# Reading mutations in a minibinder against BRI1-like protein 2

The starting design is a 65-residue minibinder modelled against serine/threonine-protein kinase BRI1-like protein 2 from Triticinae, whose sequence here may represent a single domain.

Target: MAGIDLSGNSLSQEIPGGLTTLLGLRYLNLSGNHLSGCIPEDIGNLVLLESLDLSQNQLSGEIPPSFAALKAMSALNLSTNDLSGRIPTGSQLQTLVDPSIYSNNPGLCGFPLKDCVNSSDTDAK

Starting design: MRYVLRYKNMILYTDDEKDVEKPKELLKELRSMAGDKSPNSLVEKTKYYEDGTIEIIFYSPLKNN

Predicted structure:
Amino acid sequence: MAGIDLSGNSLSQEIPGGLTTLLGLRYLNLSGNHLSGCIPEDIGNLVLLESLDLSQNQLSGEIPPSFAALKAMSALNLSTNDLSGRIPTGSQLQTLVDPSIYSNNPGLCGFPLKDCVNSSDTDAK
Amino acid sequence: MRYVLRYKNMILYTDDEKDVEKPKELLKELRSMAGDKSPNSLVEKTKYYEDGTIEIIFYSPLKNN
């Protein structure tokens, strides 16, 4: 499967695990739905993924560290969700310098957003 | 060769004919996630385009009597 466009479909519940088994996937657009829960860690299996738009949903939790495996990514939009924690680092992912990719996720920190301070404060105890 | 599977506002596409069966199963799950409680019996219509694209359109059959 090369591409999936499900934008604006009133999809509820969590991102289906079946999507991360489509290893040929290059384009995935789930924007503008009512998706909840976490981004599945297995999304890093989609190593051919060039474009990912999960914006304007109710996704929560951290962005999986497996995003660092997405070496083909050229377009990313995670804005307007309830994501939290440190944005993963990776050679390709760090080329996506536009902070609007992550806007309206008040819990997110790390490049290209402001630095994270929570882990330092926790360890300081 | 591009295959395009369409159901309402859901578009799935692949360059590999071997992938066509997985999208059909995925579409069943996606219909449920969108709150679509209509019957499982969808009609397929295949369209062939000049660029070699094959579009498979799924829809509910027209109600007659």

The binder's second strand pairs with the target's strand at A2 to D5, while its first helix covers target L6, L11, P16, L19 and L22. All structures and binding changes here come from computation, with nothing measured. Each mutant alters one binder residue and is compared with the incumbent, the best design so far.

## D15K

A colleague thinks D15K binds more poorly than the incumbent. Is that true?

Result: Yes, predicted binding is weaker. Binder loop residue D15 forms a salt bridge with target R26. Lysine reverses the charge, which may repel that arginine, and the mutant has no reliable pose.

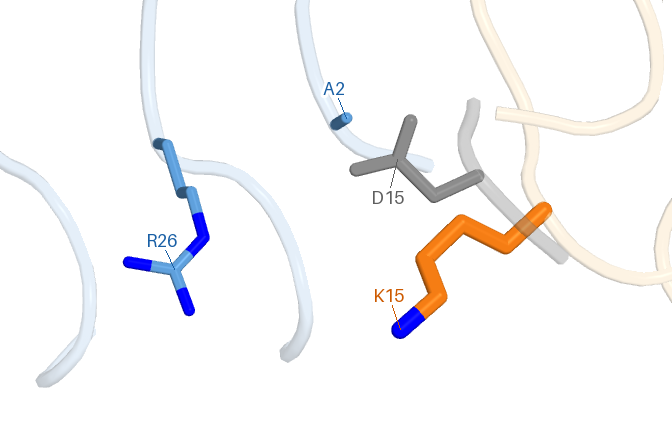
D15K near target A2 and R26, with the old side chain gray, the new one orange and target residues blue. Each close-up shows one of several predicted models, with close polar atoms joined by dashes; the text goes by what most predictions agree on, which may be fewer bonds.

## N9V

How would binding shift with N9V?

Result: It would likely weaken. The backbone of binder N9 hydrogen-bonds to the target's own N9. With valine, placement becomes uncertain, perhaps because the loop needs a conformation that asparagine adopts more easily.

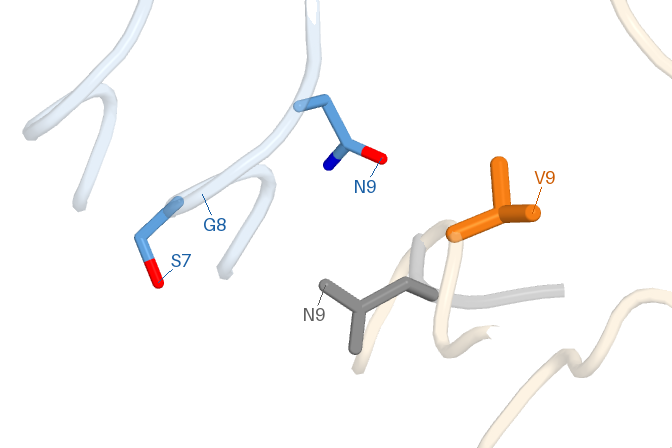
N9V beside target S7, G8 and N9.

## E29I

Should E29I be considered a downgrade?

Result: Yes, a predicted downgrade. E29, on the binder's first helix, only grazes target P16. Isoleucine yields no dependable pose, and so faint an original contact does little to explain why.

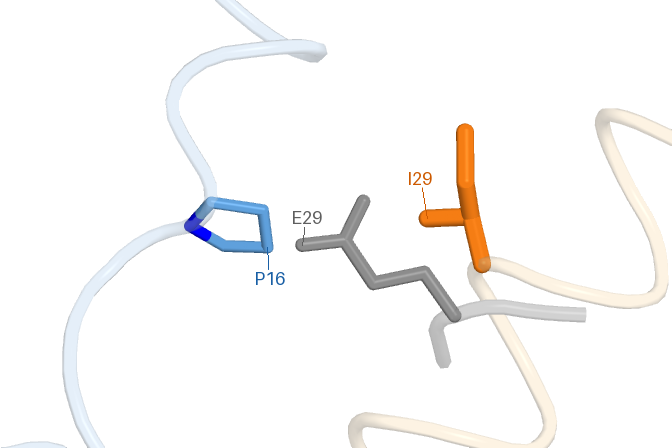
E29I near target P16, with the mutant overlaid on the earlier design's pose.

## L30E

Does L30E raise binding?

Result: It doesn't; it lowers predicted binding sharply. L30, on the same helix, rests against target L6. Glutamate probably brings an unpaired charge into a hydrophobic patch, and docking is no longer certain.

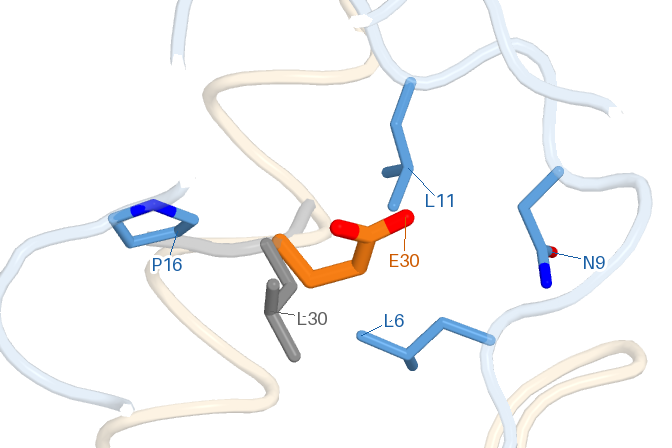
L30E overlaid on the earlier design's pose, with target L6, N9, L11 and P16.

## Y13W

Is Y13W a favourable change?

Result: Yes, the prediction is favourable. On the binder's pairing strand, Y13 makes backbone hydrogen bonds with target A2 and G3 and lies against both, as well as target Y27. Tryptophan keeps all this and reaches target I4, suggesting that its larger ring covers the surface better. This mutant becomes the incumbent.

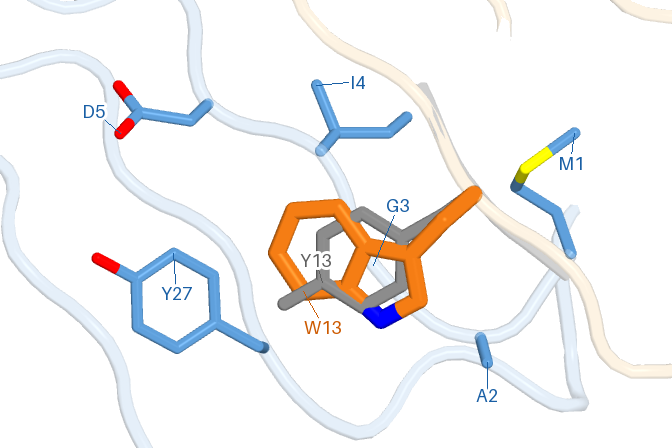
Y13W with target M1 to D5 and Y27.

## N9R

Is a colleague right to expect poorer binding from N9R?

Result: Yes, far poorer in the prediction. No trustworthy pose remains to show the loop's hydrogen bond to target N9. Arginine and valine differ greatly, so losing asparagine itself may be the common problem.

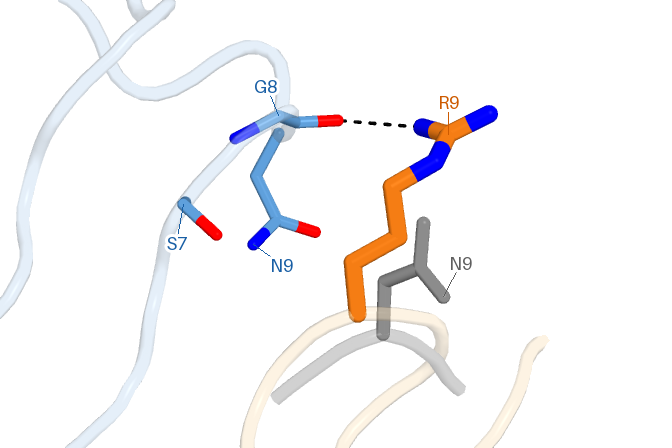
N9R beside target S7, G8 and N9.

## M10Q

What would M10Q do to binding?

Result: It would likely weaken it greatly. M10, on the binder's pairing strand, nestles against target L6 and N9. Glutamine is similar in length but polar, probably a poor partner for leucine, and the mutant cannot be placed reliably.

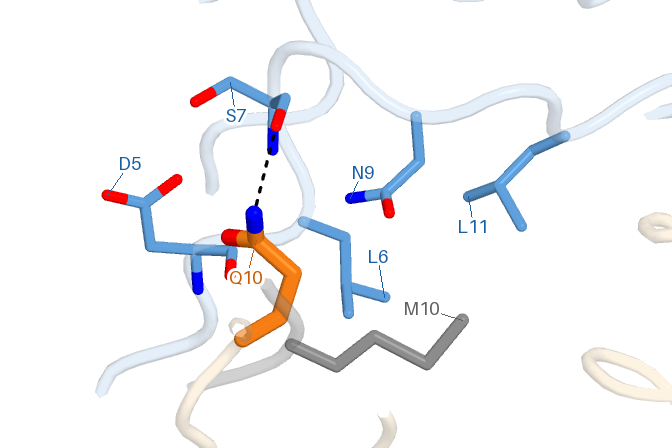
M10Q with target D5, L6, S7, N9 and L11.

## E29A

Does E29A count as a step down?

Result: Yes, a predicted step down. In this incumbent, binder E29 leans on target P16, whereas alanine keeps no stable contact. With isoleucine also losing, glutamate's reach or its charge may matter.

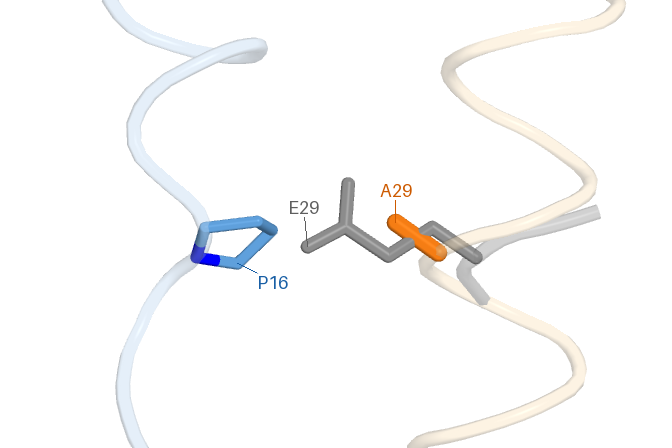
E29A near target P16.

## D15K on the Y13W background

Does D15K raise binding in this setting?

Result: It doesn't; computed binding falls steeply, and the pose is again unresolved. Here binder D15 merely brushes target A2, so a broken salt bridge cannot explain both losses. Positive charge may simply be unwelcome in this region.

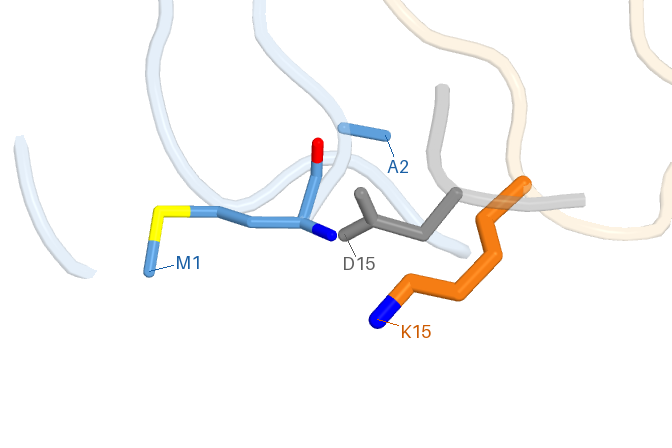
D15K beside target M1 and A2.

## W13I

Would you call W13I favourable?

Result: No, it is predicted to be very unfavourable. Binder W13 touches target A2, G3, I4 and Y27. Isoleucine retains only the backbone bond and packing with G3. This position appears to need a broad aromatic face, beyond mere hydrophobicity.

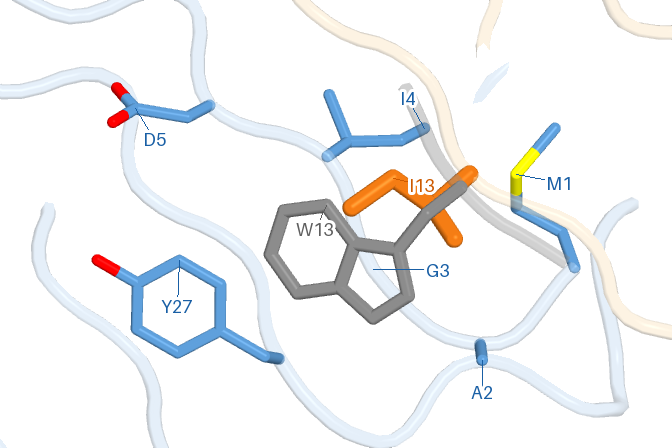
W13I with target M1 to D5 and Y27.

## L30I

A colleague suspects that L30I weakens binding. Do you agree?

Result: Yes, the model has it weaker. Isoleucine keeps leucine's contact with target L6 and adds target L11, so the contacts do not explain the loss. Branching next to the backbone may suit the binder's helix less well.

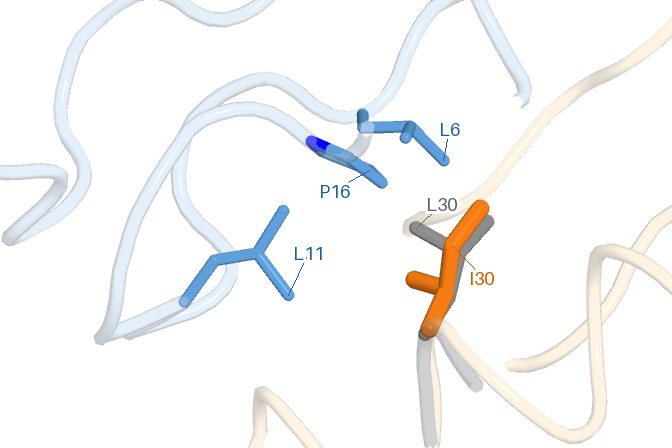
L30I with target L6, L11 and P16.

## L26S

Which way would L26S move binding?

Result: Probably downward. L26, on the binder's first helix, meets target L19, while small, polar serine holds no lasting contact. Binder T14 gains target A2 and binder M33 gains target L19, but binder M10 loses target N9 and binder W13 lets go of target A2. Leucine seems to help seat the whole interface.

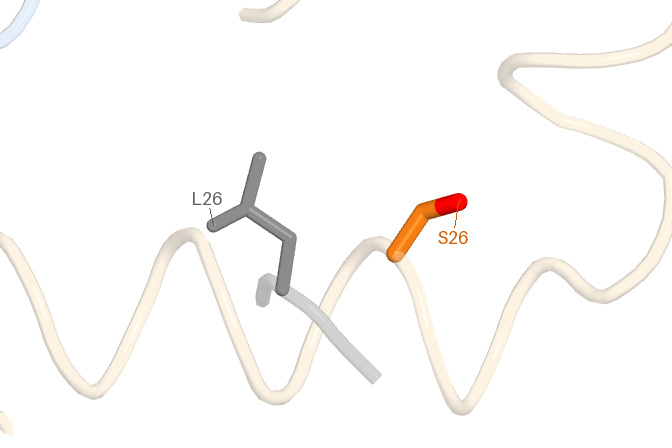
L26S, with the old binder overlaid on the new pose and no target residue near enough to draw.

## T14Y

Is T14Y a downgrade from the incumbent?

Result: Yes, according to the prediction. Both threonine and tyrosine touch target M1 from the binder's pairing strand, but binder D19 loses its hydrogen bond to that residue's backbone. The bulky ring may displace the end of the target chain.

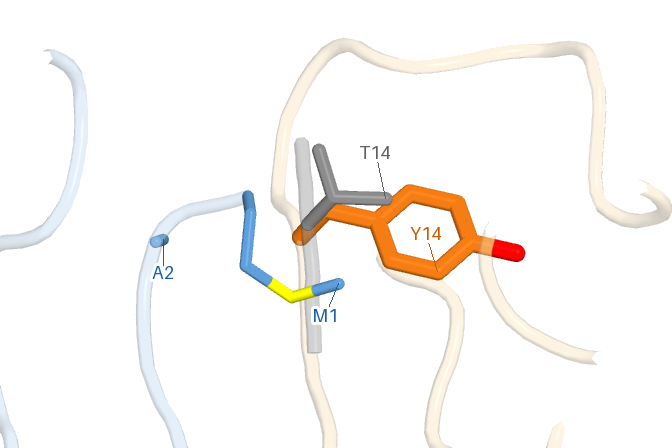
T14Y beside target M1 and A2.

## L26Y

Does L26Y strengthen binding?

Result: It doesn't; predicted binding drops heavily. Tyrosine extends leucine's contact with target L19 to P16, G18 and L22. Binder M10 gains target L11, and binder D15 gains a backbone bond with target M1. However, binder T14 and D19 lose M1, and binder W13 loses its backbone bond with target A2. The ring may be too large to leave the strands properly aligned.

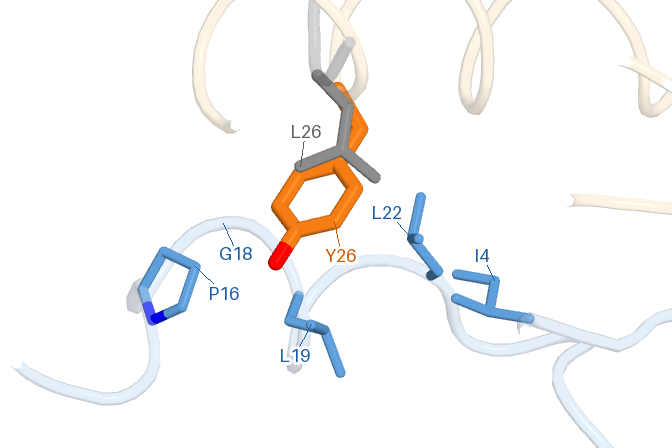
L26Y with target I4, P16, G18, L19 and L22.

## L12I

Is L12I a helpful change?

Result: No, it is modelled as unfavourable. Binder strand residue L12 touches target M1 and I4, while isoleucine reaches only I4. The surrounding gains and losses match those of L26Y, and binder L26 also picks up target P16. Even an isomer apparently shifts how the strand sits.

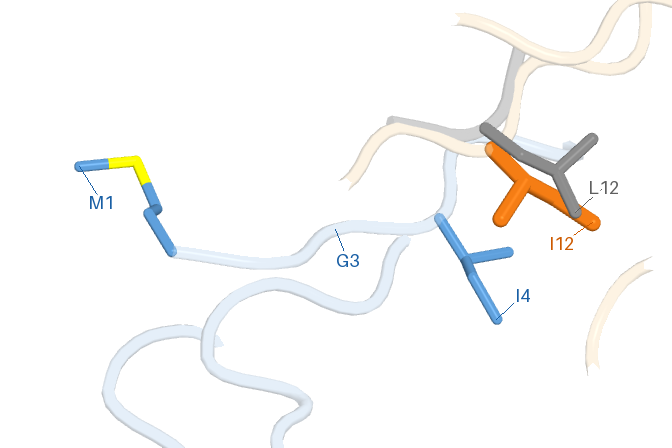
L12I with target M1, G3 and I4.

## N40Y

Does N40Y bind more poorly, as a colleague believes?

Result: No, it is predicted to bind more strongly and becomes the incumbent, keeping Y13W. Neither side chain at this binder loop position contacts the target consistently. Binder M10 gains target L11 and binder L26 gains target P16, but these contacts also appear in losing mutants, so the benefit remains unexplained.

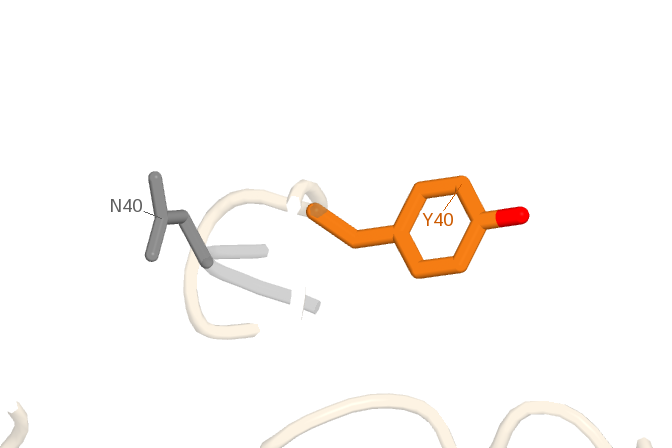
N40Y, with no target residue close enough to show.

## P23L

How would binding respond to P23L?

Result: It would probably strengthen, and the mutation is carried forward. In the binder's first helix, proline touches target M1, whereas leucine meets target L22. Binder W13 and D15 gain contacts with target M1, while binder L12 loses it and W13 gives up target I4 and its backbone bond with target A2. Leucine may offer a steadier helix and a good hydrophobic partner, outweighing those losses.

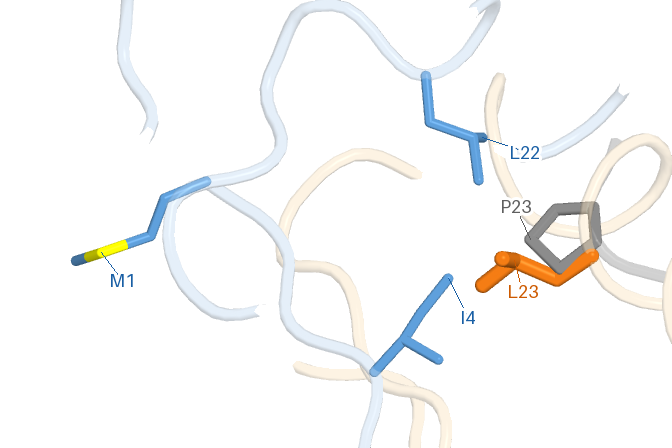
P23L with target M1, I4 and L22.

## L30F

Should we regard L30F as a downgrade?

Result: Yes, a computed downgrade. Phenylalanine keeps leucine's contact with target L6 and adds L11 and P16, but binder L26 loses target P16. The ring may crowd its neighbour, and leucine seems the best fit of those tried here.

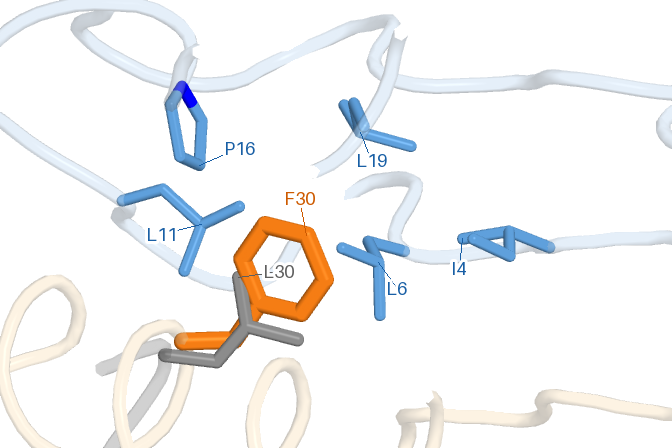
L30F with target I4, L6, L11, P16 and L19.

## What this target wants

The best design combines Y13W, N40Y and P23L. Its predicted binding is far better than the start's, and its modelled interface is confident.

Final design: MRYVLRYKNMILWTDDEKDVEKLKELLKELRSMAGDKSPYSLVEKTKYYEDGTIEIIFYSPLKNN

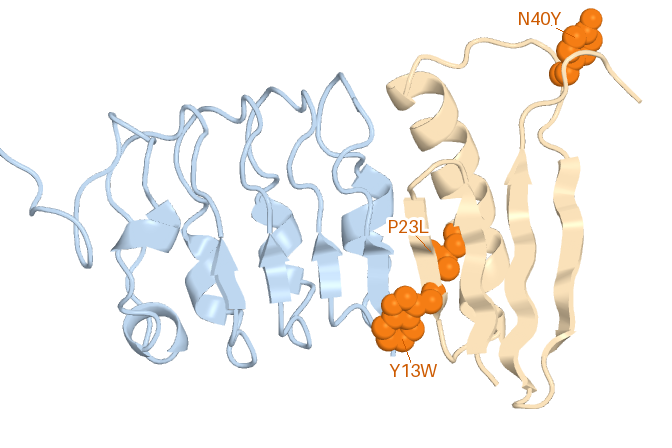
The final complex, with the target pale blue, the binder pale orange and side chains that differ from the start as orange spheres.

The predictions favour an interface held by backbone hydrogen bonds, from binder I11, W13, D15 and M33 to target D5, G3, M1 and S12 respectively. Along the binder's strand, they prefer methionine at 10 against target L6, leucine at 12 against target I4, a large aromatic at 13, with tryptophan the best tried, and compact threonine at 14.

On the binder's helix, they favour leucines at 23, 26 and 30, facing target L22, L19 and L6, with glutamate at 29 beside target P16. In its loops, they prefer asparagine at 9, aspartate at 15 and, for unclear reasons, tyrosine at 40.

They disfavour lysine at binder position 15, polar replacements at 10, 26 or 30, aromatic bulk at 14, 26 or 30, and isoleucine at 12, 13, 29 or 30. Fitting side-chain shape appears to matter more than simply touching more of the target.